Antibody Fv variants against Drosophila Pdzd8

The target is PDZ domain-containing protein 8 (Pdzd8) from Drosophila melanogaster, with this sequence: HQESLRRASALVSLNFVMQFLFHEFKNSNRVRKWFYRKLSIELDELISKTTTGKLLDKLTIKELELGDQFPDVKSLSVHNVELDKDEQRIENLDLLLDINYVGNFTTSIDADMVLGKKGSITLRVKQLSGMARLQFTRKPYTHWSISFLGDPELILDIESKYQGRQMQSNITNLISNQIRKAVRRKHTLPNYKLRYKP

Starting Fv, with heavy chain (HC) and light chain (LC) each numbered sequentially: VH: QVQLVQSGAEVKKPGASVKVSCKASGYTFTSYVIHWVRQAPGQGLEWIGYIVPMWFFLNYNQKFENRVTMTRDTSTSTAYMELSRLRSEDTAVYYCARGTYDSSGYEYFDYWGQGTTLTVSS VL: DIQMTQSPSSLSASVGDRVTITCKASQSVNWLGDSWMNWYQQKPGKAPKLLIYDASNLQSGVPSRFSGSGSGTDFTLTISPVQAEDFATYYCQQSYQDPYTFGAGTKLELK

Structure prediction before any mutation:
């Protein structure tokens, strides 16, 4: 009883600190540039690695809004810790987090398609929830990664246009289907390795 | 109402190609996906792939990827499936089906064509 | 590929009976809180007809005597009471991942 109350209090404090930092830094040029770069990498992979990408000439991020909230951490546990041979530094750290995100991350992407056709998508993430693994490792080099361990909950609002006209709802629903399947295919979203450079 | 009307039966020899048509009516052709599914005599159903007519986007079952070509003509609201290098085991009824997505992105095949019988024999 | 195993392969029933058809996926077809599973009915010489989508949702125009249930890997189609027009072959189908796959079918015959 006392132990569970202490864990709940620690999680409340963690969530408060993370929300505070998010609101202090979400509009910084450095943070926004990081997210633009990350999303741009994912869009470039879409163009280069899929049959859908062969229909696209260029994807341009027109808007990127980080939203109103940082993901809420419902639970946090240390799954694995490995130290170096001298036990001075962490070589590997695995954390398991149960997260719930309702912060309304929003992005608008313009697509220049083959034959001069144009499309646009506005995507809002209403909910992203699930068990995530956050890993720090120094081998083969120092980096972080994050992934979902199972099937996350993902609720999206999508608006789409083709040639300047609002697409019919079935087409927008198809786009939602493709995004949901892309997230599932990776099992690890976002799968980003943050490289610390001295 | 919504209808998918397919071309007539075909008899082909091994090594030939077949092109099956699927004419859509009663809905906006470019707003829905067209799937192709086949059924060998006395067998179950096998998914071949789909085309998104609005963008000419294709997704093939890997089993057929190097032998199947899906196209469409938006001016006549018609989808086509061509299967090349035919074998006797390609003998089947070939169906087109409309892929529909609900607001949560679930896909289902709500309307089907009548089927096109293909017989491949020497 | 996800294998869909239906049982029984055939069954006999009388008008008025309750019948249950099962479908087992070789892996979970749940994603984002949904079960990516559909049921179709096919009569001889005819195209399949959609009955149930997303495991339990009844397609428009399908009688309420049809119902679907299950999640993950285990799914059930129930017909109660069976009517004369229900003698047909029933297929489950997953739309969870490519290639989409169907069960081998369950033939419902008049006893």
């Amino acid at each position: 009883h006392q132990e569970s109350l202490r864990r709940a209090s620690a999680l409340v404090s963690l969530n408060f600190v993370m929300q505070f930092l998010f609101h202090e830094f979400k509009n910084s040029n450095r943070v926004r540039k990081w997210f633009y770069r990350k999303l741009s990498i994912e869009l470039d992979e879409l163009i280069s690695k899929t049959t859908t990408g062969k229909l696209l000439d260029k994807l341009t991020i027109k808007e990127l809004e980080l939203g109103d909230q940082f993901p809420d951490v419902k639970s946090l546990s240390v799954h694995n810790v490995e130290l170096d041979k001298d036990e001075q530094r962490i070589e590997n750290l695995d954390l398991l987090l149960d997260i719930n995100y309702v912060g309304n991350f929003t992005t608008s992407i313009d697509a220049d398609m083959v034959l001069g056709k144009k499309g646009s998508i506005t995507l809002r993430v209403k909910q992203l929830s699930g068990m995530a693994r956050l890993q720090f490792t120094r081998k083969p080099y120092t980096h972080w990664s994050i992934s979902f361990l199972g099937d996350p909950e993902l609720i999206l609002d999508i608006e789409s246009k083709y040639q300047g006209r609002q697409m019919q709802s079935n087409i927008t629903n198809l786009i939602s289907n493709q995004i949901r399947k892309a997230v599932r295919r990776k099992h690890t979203l976002p799968n980003y390795k943050l490289r610390y450079k001295p | 109402q919504v209808q998918l009307v397919q071309s007539g039966a075909e008899v082909k020899k091994p090594g030939a190609s077949v092109k099956v048509s699927c004419k859509a009516s009663g809905y906006t052709f470019t707003s829905y996906v067209i799937h192709w599914v086949r059924q060998a005599p006395g067998q179950g159903l096998e998914w071949i792939g789909y085309i998104v007519p609005m963008w000419f986007f294709l997704n093939y079952n890997q089993k057929f990827e190097n032998r199947v070509t899906m196209t469409r003509d938006t001016s006549t609201s018609t989808a086509y499936m061509e299967l090349s290098r035919l074998r006797s085991e390609d003998t089947a009824v070939y169906y087109c089906a409309r892929g529909t997505y609900d607001s949560s992105g679930y896909e289902y095949f709500d309307y089907w064509g009548q089927g096109t019988t293909l017989t491949v024999s020497s | 590929d996800i294998q869909m195993t239906q049982s029984p392969s055939s069954l006999s029933a009388s008008v008025g009976d309750r019948v249950t058809i099962t479908c087992k996926a070789s892996q979970s077809v749940n994603w984002l809180g949904d079960s990516w599973m559909n049921w179709y009915q096919q009569k001889p010489g005819k195209a399949p007809k959609l009955l149930i989508y997303d495991a339990s949702n009844l397609q428009s125009g399908v009688p309420s005597r049809f119902s679907g249930s299950g999640s993950g890997t285990d799914f059930t189609l129930t017909i109660s009471p069976v009517q004369a027009e229900d003698f047909a072959t029933y297929y489950c189908q997953q739309s969870y991942q490519d290639p989409y796959t169907f069960g081998a079918g369950t033939k419902l015959e008049l006893k």

All structures and binding outcomes here are predictions, with no experimental measurements behind them.

1. The change is T to E at HC position 100, in CDR-H3. All told, this variant is predicted to bind far more weakly than the starting design. HC T100 only grazes target N170, and with glutamate there the Fv cannot be placed reliably on the target. That leaves no new contacts to inspect, but a longer, charged side chain may be hard to fit at the base of this loop. The starting design remains the running best.

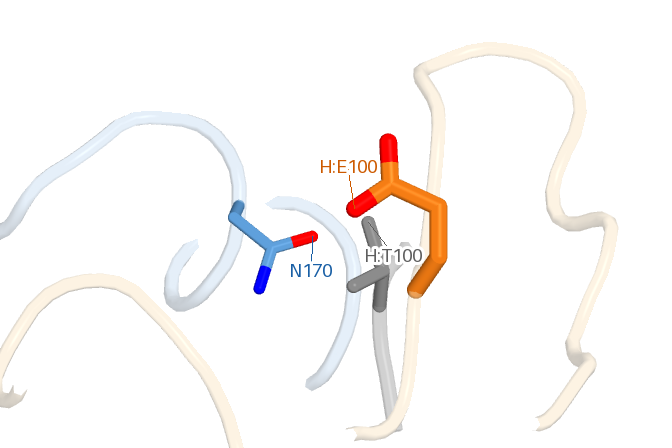
T to E at HC position 100 beside target N170, with the old side chain in gray, the new one in orange and the target in blue. Here and below, any dashes link polar atoms that lie close in one sampled model; only those that persist from model to model count as bonds in the text.

2. The change is W to E at HC position 55, in CDR-H2. Predicted binding after this change is reduced. HC W55 lies against target M113, Y162, M167, I171 and I175, a largely hydrophobic patch, whereas the glutamate variant has no dependable bound structure. The likely reason is that glutamate covers much less nonpolar surface and brings a charge that is costly to bury. The tryptophan stays.

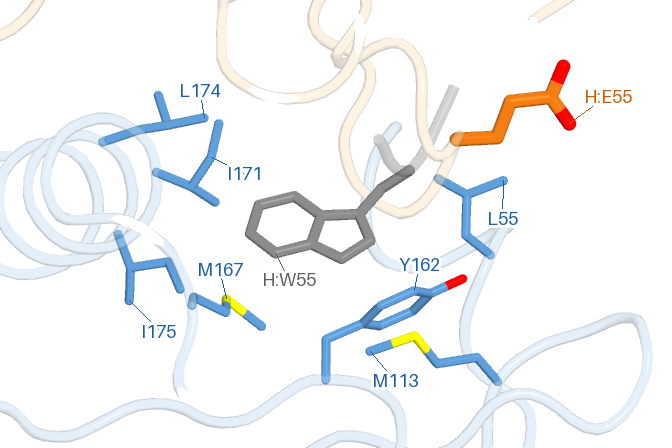
W to E at HC position 55, with target residues including M113, Y162, M167, I171 and I175.

3. Two changes come together: Y to L at HC position 50, in CDR-H2, and T to N at HC position 100. Should both be adopted, the target is expected to be held more weakly. HC Y50 hydrogen bonds to target Q178, which a leucine side chain cannot do, and HC T100 brushes target N170. The variant's placement is too uncertain to give new contacts, and either change could be responsible. Neither is kept.

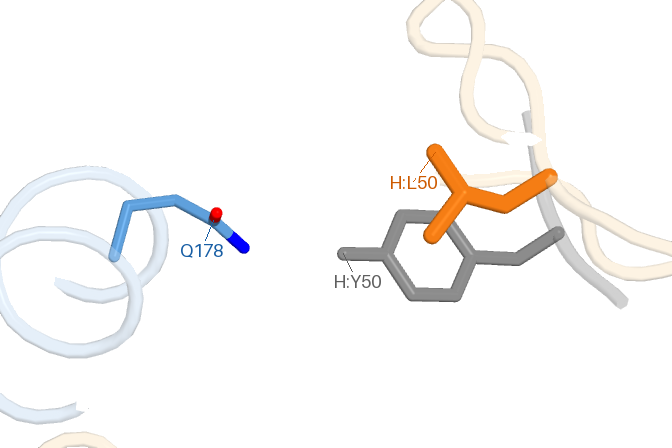
Y to L at HC position 50, with target Q178.

4. This variant pairs T to S at HC position 100 with L to S at LC position 32, in CDR-L1. The model suggests that the pair leaves affinity higher than before. HC S100 skims target N170 much as threonine does. LC L32 rests against target P152, L154 and R180, while LC S32 instead hydrogen bonds to the backbone of target L154. Next door, LC W31 loses its hydrogen bond to the target R180 backbone. A small hydroxyl plausibly suits the exposed backbone of a strand, though neither change is tested alone. Both are carried forward in the new running best.

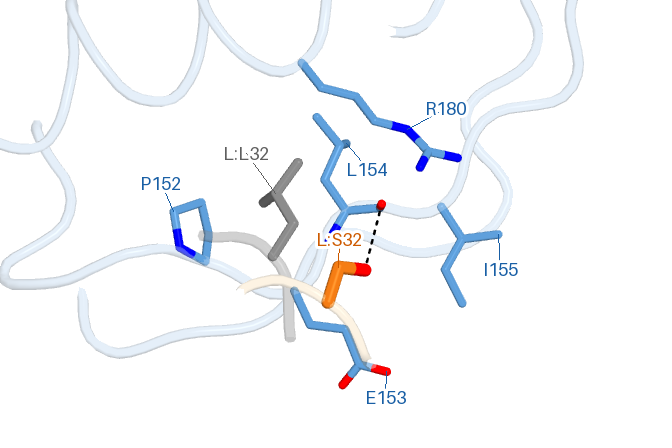
L to S at LC position 32, with target P152, E153, L154, I155 and R180.

5. The change is S to V at LC position 32. Once it is introduced, the Fv is predicted to become a weaker binder. Valine touches target D151, P152 and E153 but has no hydroxyl to offer the target L154 backbone. Contacts also shift elsewhere, and the backbone of HC S104 loses its hydrogen bond to target R180. It seems that nonpolar contact here does not make up for a well-placed polar bond. The serine stays.

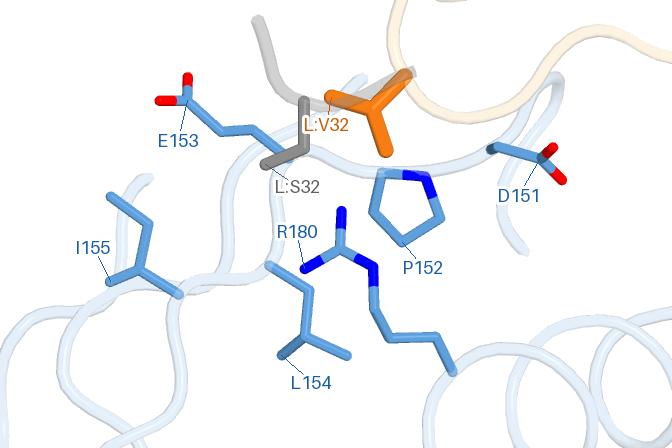
S to V at LC position 32, with target D151 through I155 and R180.

6. The change is S to Y at HC position 104, in CDR-H3. Overall, the tyrosine variant binds more weakly in the model. Both residues hydrogen bond to target R180 through their backbone, so the ring adds no contact of its own. Further off, HC W55 gains target L55 but loses M167 and I175, and HC S31 no longer rests against target Q168. The extra bulk may shift how the Fv sits, but the local contacts do not explain the result. The running best stands.

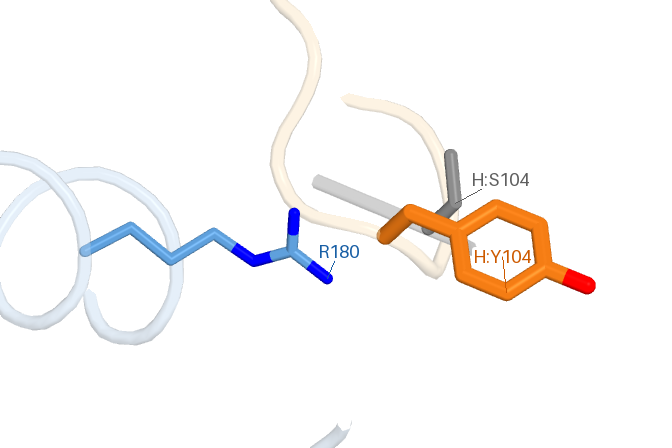
S to Y at HC position 104, with target R180.

7. The change is N to L at LC position 30, in CDR-L1. Computed binding afterwards is about the same. Asparagine and leucine each make only glancing contact with target D151. A hydrophobic side chain presumably has little to offer that carboxylate, and little is lost with the amide. The change is not kept.

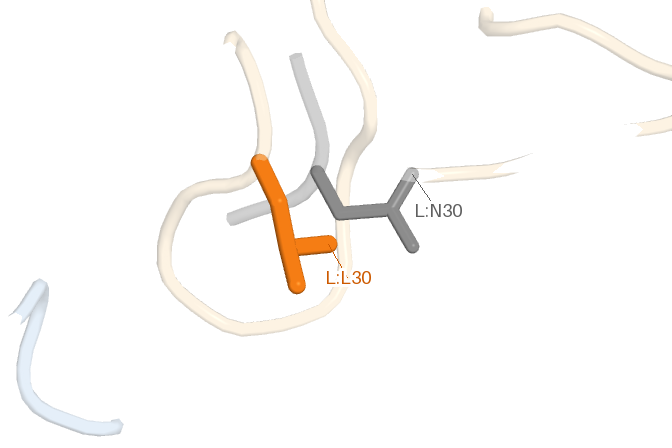
N to L at LC position 30, with no target residue near enough to be drawn.

8. The change is N to R at LC position 30. With arginine adopted, the target is expected to be held more tightly. Where asparagine hardly reaches target D151, arginine lies against it and forms a salt bridge. LC W31 gives up its own contact with that aspartate and gains a hydrogen bond to target T188, while the LC S32 backbone picks up hydrogen bonds to target D151 and P152. Since leucine makes no real difference, positive charge on a long side chain is the likely benefit. This variant becomes the running best.

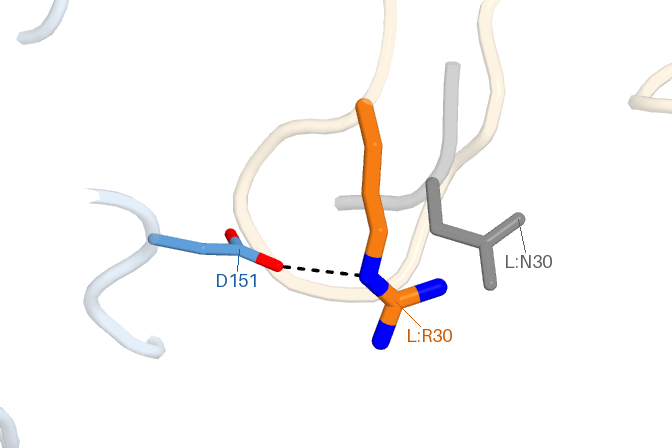
N to R at LC position 30, with target D151.

9. The change is Y to D at LC position 96, in CDR-L3. The model puts affinity lower than before. LC Y96 lies against target R184 and hydrogen bonds to it through the backbone. Aspartate stays in contact and forms a salt bridge, but that backbone bond goes. Hydrogen bonds appear elsewhere, while LC W31 loses target L154 and HC W55 loses target M113 and Y162. A salt bridge has to pay for stripping water from both charges, and here it may be worth less than the aromatic contact it replaces. The tyrosine stays.

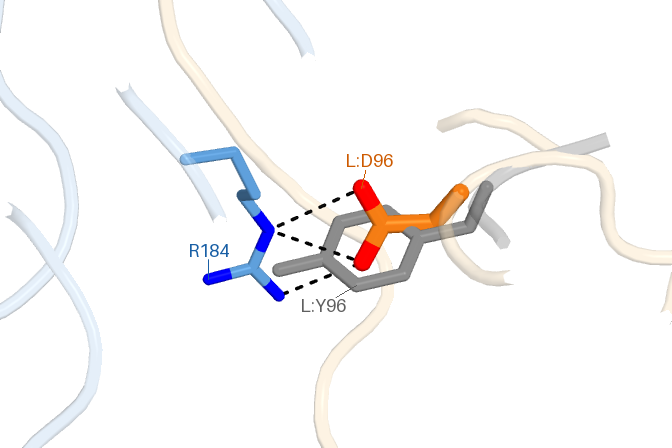
Y to D at LC position 96, with target R184.

10. This variant combines V to I at HC position 52, in CDR-H2, with W to Y at LC position 36, in CDR-L1. Once both are introduced, the Fv is predicted to become a tighter binder. HC I52 sits against target L174, as valine does. LC W36 contacts target K181, whereas LC Y36 lies against target R184 and hydrogen bonds to it. HC Y50 also gains a hydrogen bond to target Q178, and LC S32 bonds to target R180, although HC S104 loses that partner and HC W55 loses target M113 and Y162. The new polar contacts and a fuller fit from isoleucine could both help, so the credit cannot be divided. Both changes enter the running best.

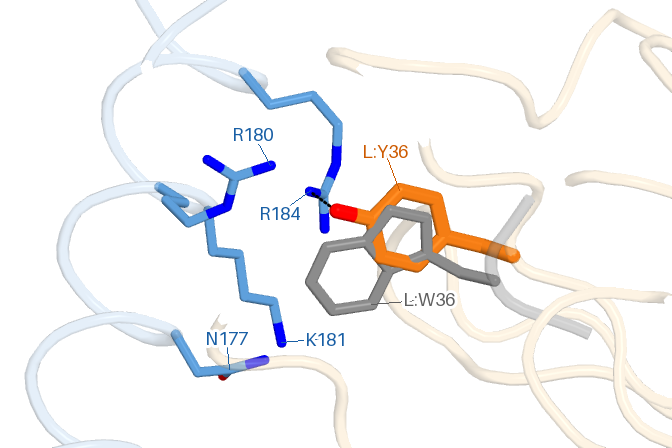
W to Y at LC position 36, with target N177, R180, K181 and R184.

11. The change is W to Y at LC position 31, in CDR-L1. All told, this variant is computed to bind more weakly. LC W31 spans target P152, L154, R180, V183, R184 and T188. Tyrosine keeps the hydrogen bond to target T188 but no longer reaches L154, R180 or V183, and LC S32 and LC Y36 also lose hydrogen bonding. The larger indole is probably better at bridging the target's strand and helix. The tryptophan is retained.

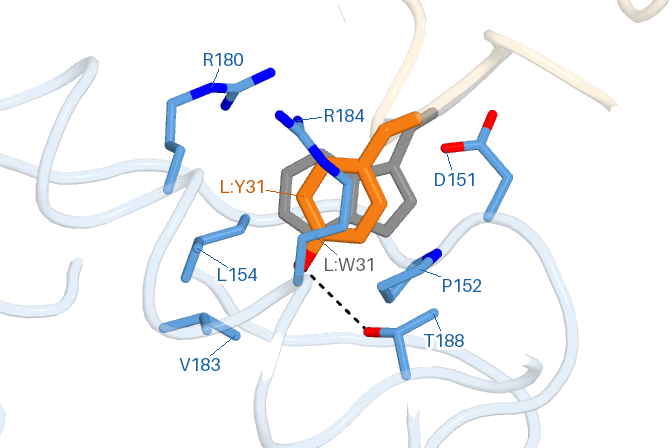
W to Y at LC position 31, with target residues including P152, L154, R180, V183, R184 and T188.

12. The changes are I to V at HC position 52 and G to W at HC position 99, in CDR-H3. Predicted binding after the pair is sharply reduced. HC V52 now scarcely reaches target L174. HC G99 just brushes target N170, and tryptophan there finds no stable contact, while the HC Y101 backbone loses its hydrogen bonds to target N170 and N173. Valine is tolerated in earlier variants, so the bulky tryptophan displacing CDR-H3 is a reasonable suspicion, though it is not tested alone. Neither change is kept.

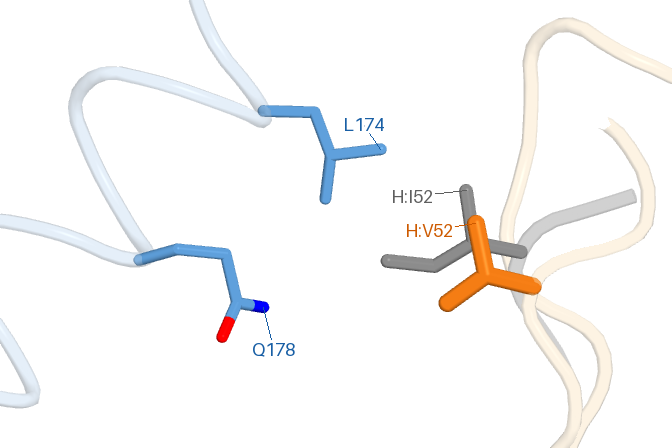
I to V at HC position 52, with target L174 and Q178.

13. Here I to V at HC position 52 comes with S to K at LC position 32. Should these be adopted, the target is expected to be held far more weakly. In the running best, HC I52 contacts target L174, and LC S32 hydrogen bonds through its backbone and side chain to target D151, P152, L154 and R180. The variant yields no trustworthy bound arrangement. Lysine may be too long for this site and repelled by target R180, but its effect cannot be separated from the valine's. The running best is unchanged.

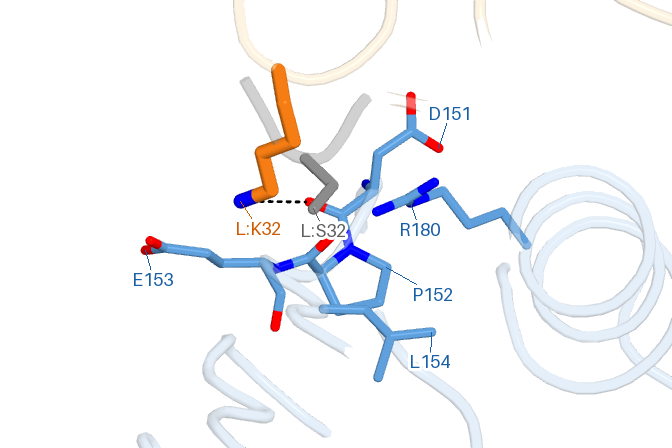
S to K at LC position 32, with target D151, P152, E153, L154 and R180.

14. The change is F to G at HC position 57, in CDR-H2. The model suggests that this leaves affinity about where it was. HC F57 touches target T50, and glycine makes no lasting contact. HC F56 gains target T52 and G53, HC W55 trades target I171 and I175 for L56, and HC Y50 loses its bond to target Q178. The loop appears able to compensate by settling differently. The change is not carried forward.

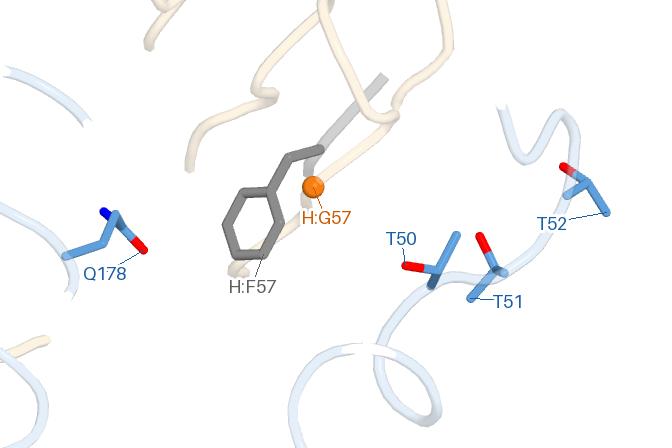
F to G at HC position 57, with target T50, T51, T52 and Q178.

The best design overall is variant 10, predicted to bind far better than the start, with a confidently modelled interface. It carries HC I52 and S100 together with LC R30, S32 and Y36.

Its sequence is: VH: QVQLVQSGAEVKKPGASVKVSCKASGYTFTSYVIHWVRQAPGQGLEWIGYIIPMWFFLNYNQKFENRVTMTRDTSTSTAYMELSRLRSEDTAVYYCARGSYDSSGYEYFDYWGQGTTLTVSS VL: DIQMTQSPSSLSASVGDRVTITCKASQSVRWSGDSYMNWYQQKPGKAPKLLIYDASNLQSGVPSRFSGSGSGTDFTLTISPVQAEDFATYYCQQSYQDPYTFGAGTKLELK

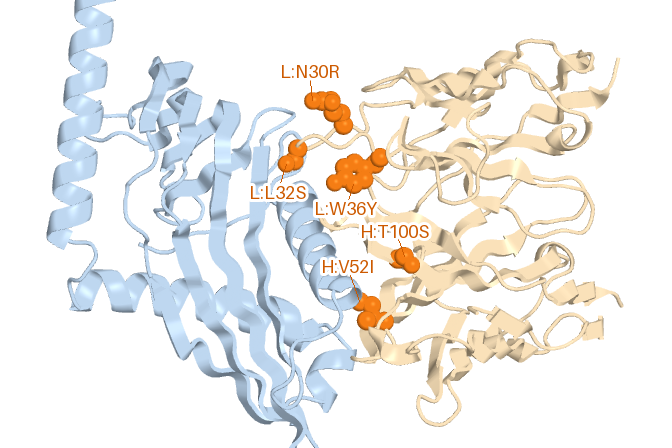
The whole final complex, with the target in pale blue, the binder in pale orange and the side chains that differ from the start as orange spheres.

The predictions favor a binder that follows the target helix from N170 to R184 with hydrophobic contacts at one end and charge matching at the other. On the heavy chain, that means a large aromatic at HC 55 against target I171, L174 and I175, and an aliphatic residue at HC 52 beside target L174. Small residues at HC 99 and 100 are favored, probably because they let the HC Y101 backbone bond to target N170 and N173.

On the light chain, the predictions favor arginine at LC 30 for target D151, tryptophan at LC 31 between strand and helix, and serine at LC 32 for the target L154 backbone. Tyrosines at LC 36 and 96 engage target R184. LC D34 and D98 pair with target R180 and K181, though neither is varied here.

The predictions argue against glutamate at HC 55 or 100, bulk at HC 104 and probably HC 99, a smaller ring at LC 31, larger residues at LC 32 and aspartate at LC 96. The ring at HC 57 appears dispensable.